# A two-helix minibinder against a DUF4065 domain-containing protein

The target is a DUF4065 domain-containing protein from the Terrabacteria group.

Target sequence: MSKLIGSDYLLLLLYLDNKKPIKGAIRLTKMMFLFNEEIAPLLKKKGLNSDKLPEFFAYNYGPFSKELYDQIEFFRGLGFIKVTDINASEEMGEVDDWQEDAFIDEMTEQSQSHVREDGKYMKYEIATQGIKYVEEEILPLDPDQLSILEIFKKKIISLYPKQILKYVYTKYPKYTTNSLIKDEVMRDD

Starting binder, 66 residues: DDEEEGEEVFEEIAEDFEELLEELKWLLSFFGFPGDDDDDEFWEELEEVVKSMLSRFVERVLERLQ

Structure prediction before any mutation:
């Protein structure tokens, strides 16, 4: 049985729930932060290999990981992940771009390429080679693990980015020490 | 030895139960933090996940006692 590494869970989460995309860089980043802090410890008892889990630090918009975005760029180059600008794709459904432009600037500052995407709101999806990799190398998993991950993804998708950040700031105050938006996130309105 | 075999099975069942409890505690903690207007469908889906976890736990216990 091959051991999964930390970057495999990014691909798995993009694959689950019928491959529904993750809309927004804030949502993607905080989803992976919460996976690391809350789900990974559960999975360690079932043999999760924590190697290559991206490390997070307290930054301007809460927890941030340079390694996560290095992984995304790597997977983009392999055809595992597709990243598109929602504005350019004309997907004008319910879009919550709260703080996304500023967050993308933060991503660019920390990225290896330092090349900013032109759009202000990104969509992250698993792509053809990523689907093949998940199905051939990651699956099968314990059904309870898959159920936990799928319901986790569905909850993340159902929340507005500000709601996700409020949860993060409430549960992980050590990641709020450099936040530029803590008062706005914690305000009850 | 039959006594040692029984202890090992009991320890395995206890470990399974502890894992279940940790997973349930996480689900309650994470899903107890609302987006202000959690959809009734999410709560129904969460209930189905918990039922499946309990069913698989019972199934595993029965298999170990076989």
């Amino acid at each position: 049985m091959s051991k999964l590494i930390g970057s495999d869970y990014l691909l798995l989460l993009l694959y689950l729930d019928n491959k529904k995309p993750i809309k927004g860089a804030i949502r993607l980043t905080k989803m992976m932060f919460l996976f690391n802090e809350e789900i990974a410890p559960l999975l360690k008892k079932k043999g999760l290999n924590s190697d290559k889990l991206p490390e997070f630090f307290a930054y301007n918009y809460g927890p941030f990981s340079k390694e996560l975005y290095d992984q995304i760029e790597f997977f983009r180059g392999l055809g595992f992940i597709k990243v598109t600008d929602i504005n350019a794709s004309e997907e004008m459904g319910e879009v919550d771009d709260w703080q996304e432009d500023a967050f993308i600037d933060e991503m660019t500052e920390q990225s290896q390429s330092h090349v900013r995407e032109d759009g202000k709101y990104m969509k992250y999806e698993i792509a053809t080679q990523g689907i093949k990799y998940v199905e051939e190398e990651i699956l099968p998993l314990d059904p309870d693990q898959l159920s936990i991950l799928e319901i986790f993804k569905k909850k993340i998708i159902s929340l507005y980015p500000k709601q996700i950040l409020k949860y993060v700031y409430t549960k992980y105050p050590k990641y709020t020490t450099n936040s530029l938006i803590k008062d706005e996130v914690m305000r009850d309105d | 030895d039959d006594e040692e075999e029984g202890e090992e099975v009991f320890e395995e069942i206890a470990e399974d139960f502890e894992e279940l409890l940790e997973e349930l505690k996480w689900l309650l903690s994470f899903f107890g933090f609302p987006g202000d207007d959690d959809d009734d469908e999410f709560w129904e889906e969460l209930e189905e996940v918990v039922k499946s976890m309990l069913s698989r736990f019972v199934e595993r216990v029965l298999e170990r006692l076989q």

Every structure and every binding outcome described here is a computed estimate, not a measurement, and would need experiments to confirm it.

## Along helix 2: positions 53, 60 and 46

The first variant is M53L, in the binder's second helix. Predicted binding is unchanged, so the starting design remains the parent sequence. In the parent sequence, M53 only grazes the target's D144, whereas L53 rests against it more firmly. Elsewhere, the binder's F30 gains a contact with the target's I156. Methionine and leucine are both nonpolar and similar in size, which probably explains why so little changes.

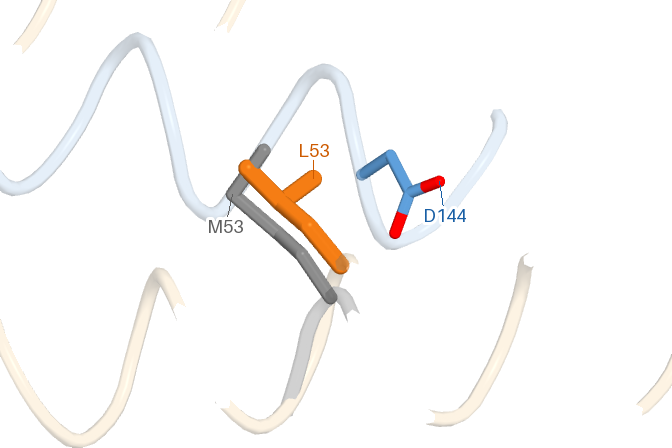
Close-up of M53L, with the old side chain in gray, the new one in orange and the target's D144 in blue. Only one of the repeated predictions is pictured each time, with dashes for its possible hydrogen bonds; the text goes by what most predictions agree on, which may be fewer bonds.

Further along the same helix, the next variant carries R60M. It ranks far worse, and the parent sequence stays as it was. R60 sits at the edge of the interface, coming only loosely near the target's D142, and the variant has no reliably predicted placement on the target at all. Methionine removes a positive charge from an acidic neighbourhood, which may contribute. Still, so slight a contact doesn't account for so large a loss.

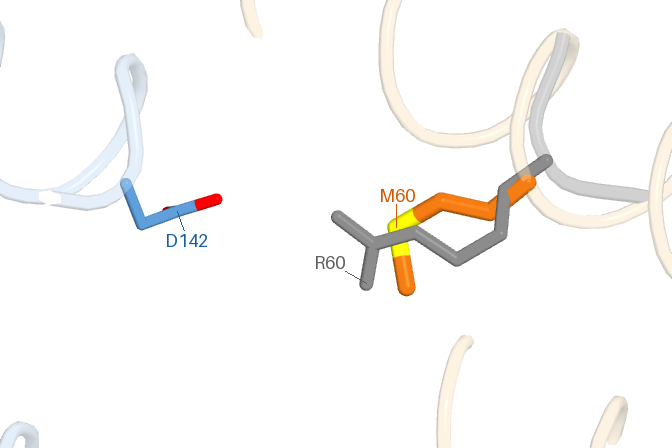
Close-up of R60M, with the variant laid onto the earlier design's pose and the target's D142 shown.

L46R places a long, charged side chain where helix 2 has a leucine. Predicted binding is much reduced, and the substitution is not carried forward. L46 has only a marginal contact with the target's I151, and with R46 the model no longer settles on a dependable binding pose. A positive charge is probably a poor replacement for a nonpolar side chain here, although the target contacts alone say little about why the effect is so large.

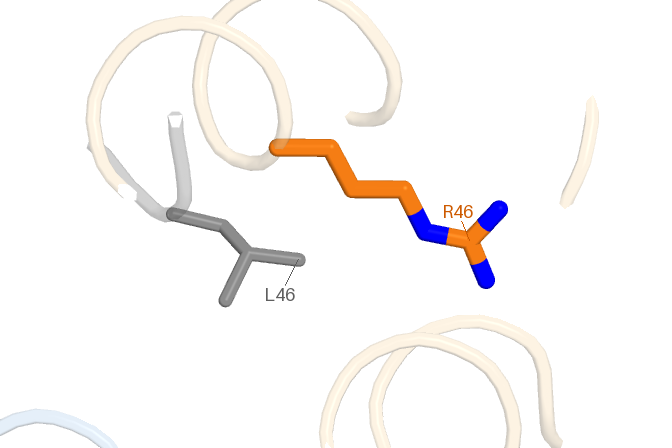
Close-up of L46R, where no target residue is close enough to be drawn.

## Around I151: positions 31 and 49

In helix 1, F31M exchanges an aromatic side chain for a flexible, nonpolar one. The variant ranks about level with the parent sequence, which is kept. F31 lies against I151 and K155 on the target, and M31 touches the same two residues. The binder's F42 also picks up a contact with I151. Methionine seems able to cover this nonpolar patch about as well as phenylalanine does, so an aromatic ring does not appear essential at this position.

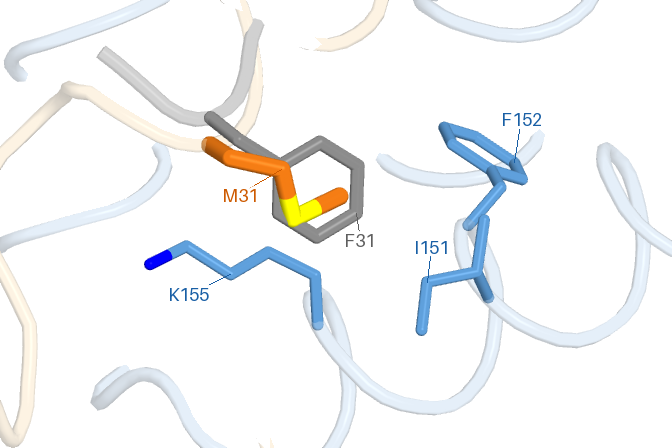
Close-up of F31M, with the target's I151, F152 and K155.

V49L, across in helix 2, enlarges a nonpolar side chain facing the same isoleucine. There is no real change in predicted binding, and V49 stays in the parent sequence. V49 contacts I151; L49 keeps that contact and reaches S147 as well, while the binder's L46 now also meets I151. The added contacts bring no predicted gain, perhaps because valine already gives I151 a suitable nonpolar partner.

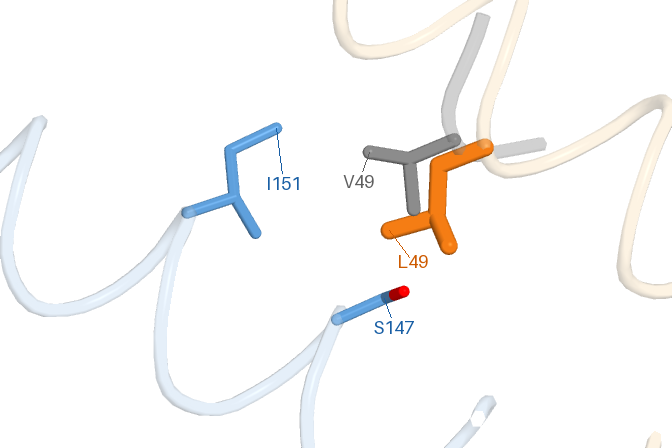
Close-up of V49L, with the target's S147 and I151.

## Between K46 and D144: positions 23 and 53

E23M replaces an acidic residue of helix 1 with a nonpolar one. Predicted binding is improved, and this variant becomes the new parent sequence. E23 has mixed surroundings: it forms a salt bridge with the target's K46 and touches I148, but it also sits close to D144, which carries the same negative charge. M23 gives up the salt bridge, keeps I148 and lies against D144 without a charge of its own. Meanwhile, the binder's E19 forms a salt bridge with K46, and M53 makes firmer contact with D144. Relief from the like charges is a likely reason for the gain.

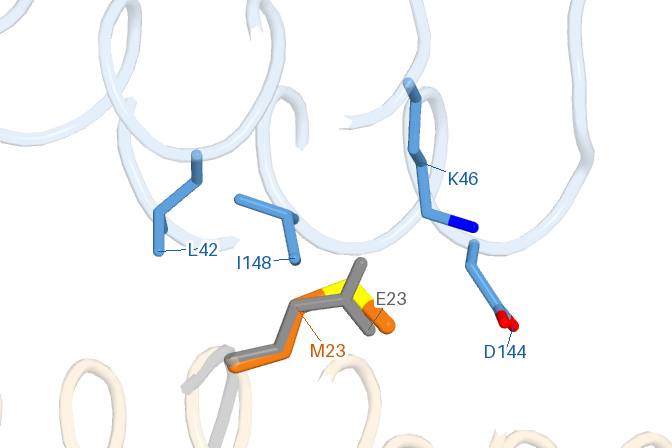
Close-up of E23M, with the target's L42, K46, D144 and I148.

With M23 in place, M53F puts an aromatic ring at position 53. This variant ranks worse, so M53 is retained. The contacts would not suggest it: F53 still meets D144 and adds I148, and the binder's R56 also presses against D144. One unfavourable change is that R60 now lies near K46, another positive charge. The larger ring may fit less comfortably, but the contacts do not settle the matter.

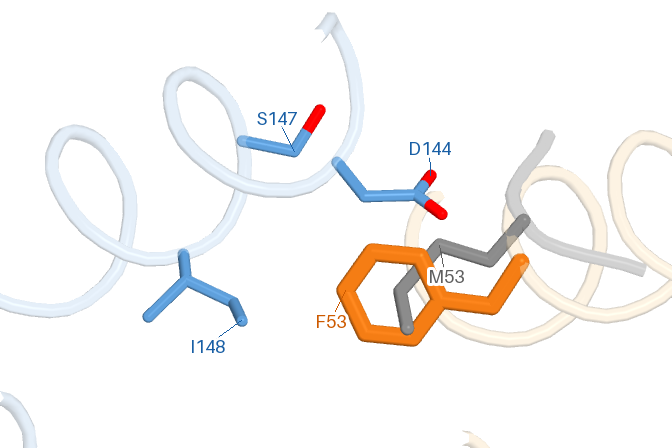
Close-up of M53F, with the target's D144, S147 and I148.

## The aromatic side chain at position 30

F30Q swaps a large aromatic residue of helix 1 for a polar one. Predicted binding is essentially unchanged, and the parent sequence keeps F30. The phenylalanine lies against F152, K155 and Y167 of the target. Q30 loses those contacts, and its backbone, rather than its new side chain, hydrogen-bonds to K155. Around it, the binder's W26 gains I151 and L27 gains both I148 and I151, while F31 loses I151 and K155 and E22 loses its salt bridge with K45. New nonpolar contacts nearby may offset the ones that disappear.

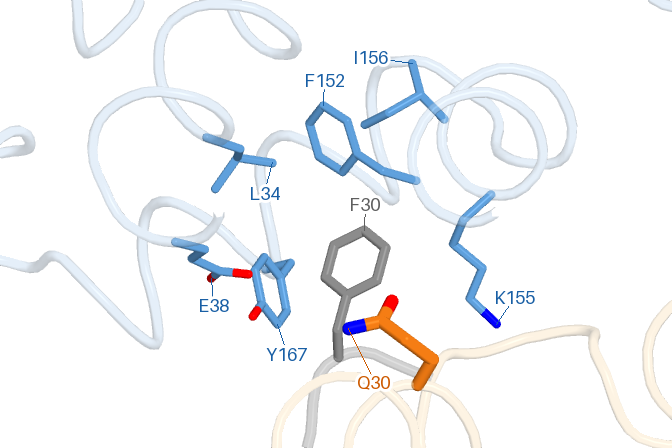
Close-up of F30Q, with the target's L34, E38, F152, K155, I156 and Y167.

## The basic side chain at position 56

R56M removes a positive charge from helix 2. The variant ranks far worse, and R56 stays. The arginine forms a salt bridge with the target's D144 and also lies against P143. M56 is left with only a fleeting approach to D144, and the binder's M23 loses its own contact with that residue. An uncharged side chain cannot replace the salt bridge, which is the most likely reason for the drop.

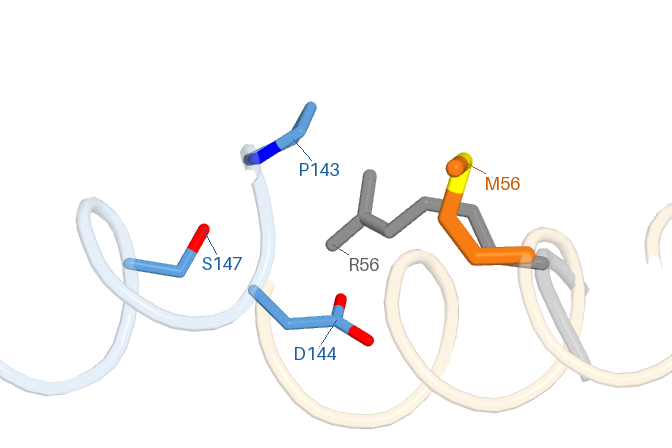
Close-up of R56M, with the target's P143, D144 and S147.

At the same position, R56K keeps the positive charge but changes the side chain that carries it. Predicted binding is reduced, though less severely than with methionine, and the arginine is again retained. K56 makes no lasting contact with the target, so both the P143 contact and the D144 salt bridge are gone. M23 and M53 also lose D144, although M53 gains I148. Taken together, the two variants suggest that positive charge helps here but is not enough without arginine's larger, flat charged group.

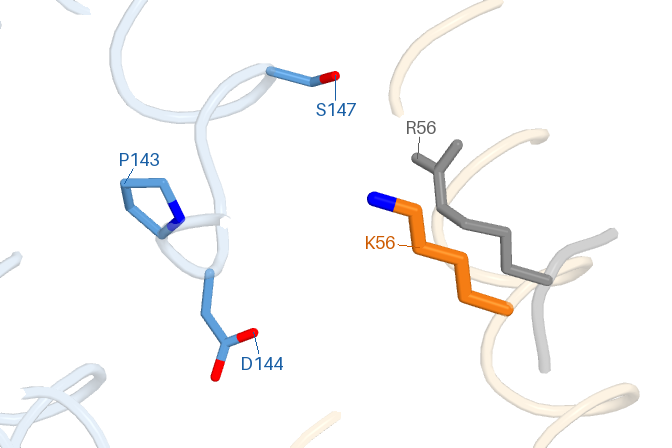
Close-up of R56K, with the target's P143, D144 and S147.

## Facing E38, I148 and D144: positions 26 and 53

W26F trims a large aromatic side chain in helix 1 to a smaller one. The two designs rank about the same, and the parent sequence keeps its tryptophan. W26 hydrogen-bonds to the target's E38 and touches E38, I39, L42, I148 and F152. F26 loses the hydrogen bond and F152 but holds the other four. E22 also loses its salt bridge with K45, and M23 its contact with D144, while M53 gains I148. Much of the nonpolar contact survives, which probably softens the loss of the hydrogen bond.

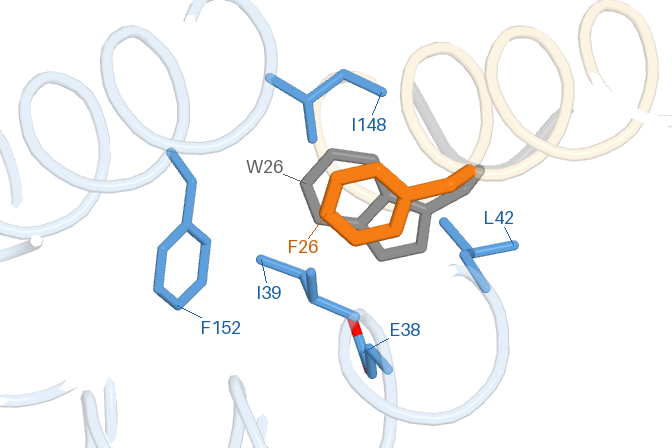
Close-up of W26F, with the target's E38, I39, L42, I148 and F152.

M53L now returns, this time alongside M23. Here predicted binding is improved, and L53 enters the parent sequence. Both side chains contact D144, so position 53 alone does not explain the result. The differences lie around it: M23 reaches L42, L27 reaches I148 and R56 adds contact with D144, while E22 loses its salt bridge with K45 and W26 no longer rests against E38. Since the same substitution makes no predicted difference beside E23, its value seems to depend on its neighbours.

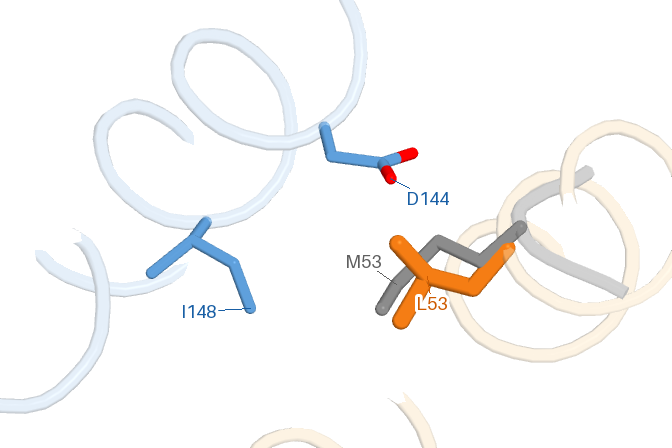
Close-up of M53L in the design that carries M23, with the target's D144 and I148.

## The loop and the end of helix 1: positions 36, 30 and 34

D36T replaces an acidic residue in the loop between the helices with a small, uncharged one. The variant ranks better and becomes the parent sequence. D36 lies against the target's Q163. T36 leaves that residue, forming a hydrogen bond to K155 and touching L159. Threonine has both a polar hydroxyl and a nonpolar methyl group, a combination that plausibly suits a lysine next to a leucine.

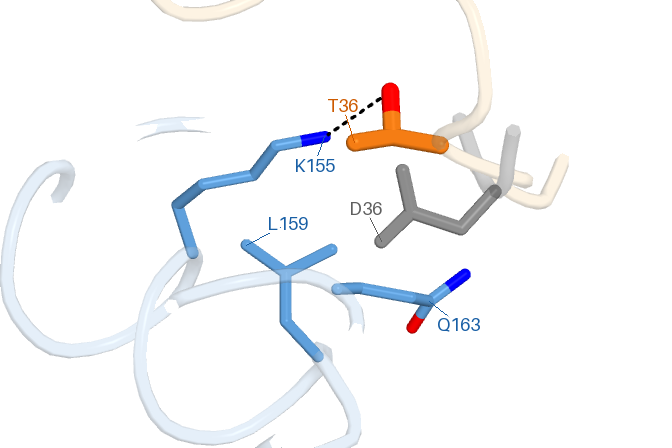
Close-up of D36T, with the target's K155, L159 and Q163.

F30Y adds a single hydroxyl group to the aromatic ring in helix 1. Predicted binding falls sharply, and F30 is kept. Y30 holds on to K155 but loses F152 and Y167. The binder's S29 also loses a hydrogen bond to K171, and F42 its contact with K154. These losses fit the direction of the change but not its size: F30Q, in an earlier parent sequence, gives up the same aromatic neighbours with no predicted penalty. The cause remains unclear.

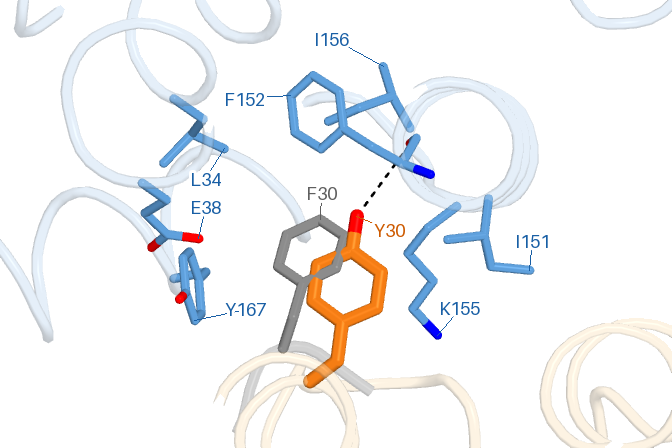
Close-up of F30Y, with the target's L34, E38, I151, F152, K155, I156 and Y167.

P34F puts an aromatic side chain at the end of helix 1, where the proline has no stable contact with the target. Predicted binding is improved, and F34 joins the parent sequence. The new ring lies against K155, L159 and Y167. In exchange, T36 loses L159 and F42 loses K154. A broad nonpolar side chain filling previously unused space beside a leucine and a tyrosine is a reasonable explanation for the gain.

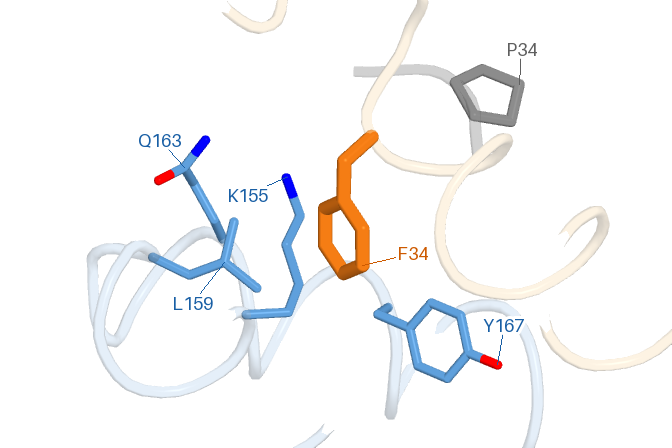
Close-up of P34F, with the old binder laid onto the new pose and the target's K155, L159, Q163 and Y167.

## The binder's first residue and the loop at position 37

D1N removes a negative charge at the very start of the binder. It leaves predicted binding unchanged, and D1 stays. Neither residue has a steady contact with the target, which fits the result. F42, far away in the sequence, regains K154 and adds S158, without any predicted benefit.

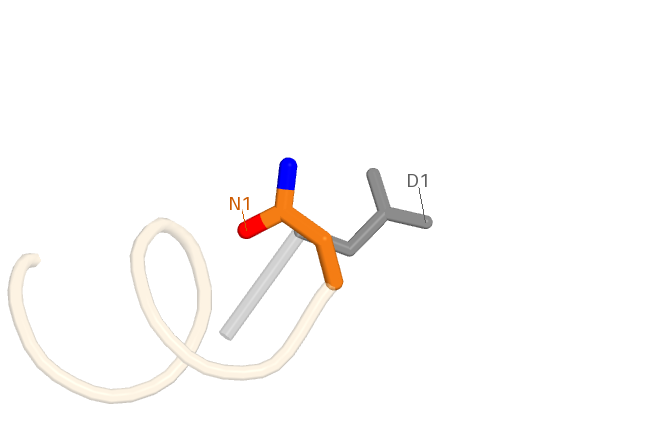
Close-up of D1N, where no target residue is close enough to be drawn.

D37E lengthens an acidic side chain in the loop while keeping its charge. The variant ranks level with the parent sequence, which is not altered. D37 has no stable target contact, and E37 comes only loosely near Q163. With the same charge and almost no new contact, little difference would be expected.

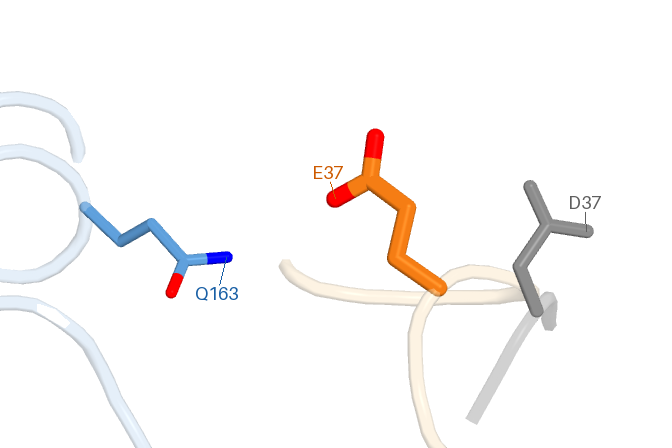
Close-up of D37E, with the target's Q163.

## The assembled interface

The best design is therefore the parent sequence that carries E23M, M53L, D36T and P34F. It ranks far better than the starting design, and its interface is predicted with confidence.

Final binder: DDEEEGEEVFEEIAEDFEELLEMLKWLLSFFGFFGTDDDDEFWEELEEVVKSLLSRFVERVLERLQ

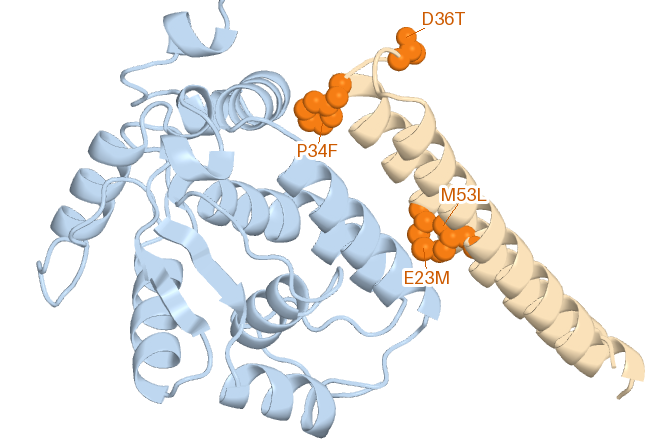
The whole final complex, with the target in pale blue, the binder in pale orange and the side chains that differ from the start as orange spheres.

## What this target wants from a binder

The predictions favor a helix 1 that presents mostly nonpolar and aromatic side chains to the target's helices. W26 covers I39, L42, I148 and F152, though phenylalanine ranks about the same there. F30, F33 and F34 gather around Y167, with F30 also meeting F152 and F34 meeting L159. Phenylalanine is favored over proline at position 34. At position 30 it is the safest choice: tyrosine ranks far worse, while glutamine makes no predicted difference in an earlier background. F33 is never varied, so its importance is inferred from contacts alone.

Near D144, charge matters. Position 23 favors methionine over glutamate, and position 56 favors arginine, with lysine worse and methionine far worse. Leucine is favored at position 53 once M23 is present, but phenylalanine ranks below methionine there. Around I151, positions 31 and 49 need a nonpolar side chain, and the exact one seems to matter little among those tried.

In the loop, threonine at position 36 is preferred to aspartate beside K155 and L159, whereas positions 1 and 37 have little predicted influence. The clearest things to avoid are an arginine at position 46, a methionine at position 60 and the loss of arginine at position 56. The first two come with poorly explained losses, so they are better read as cautions than as rules.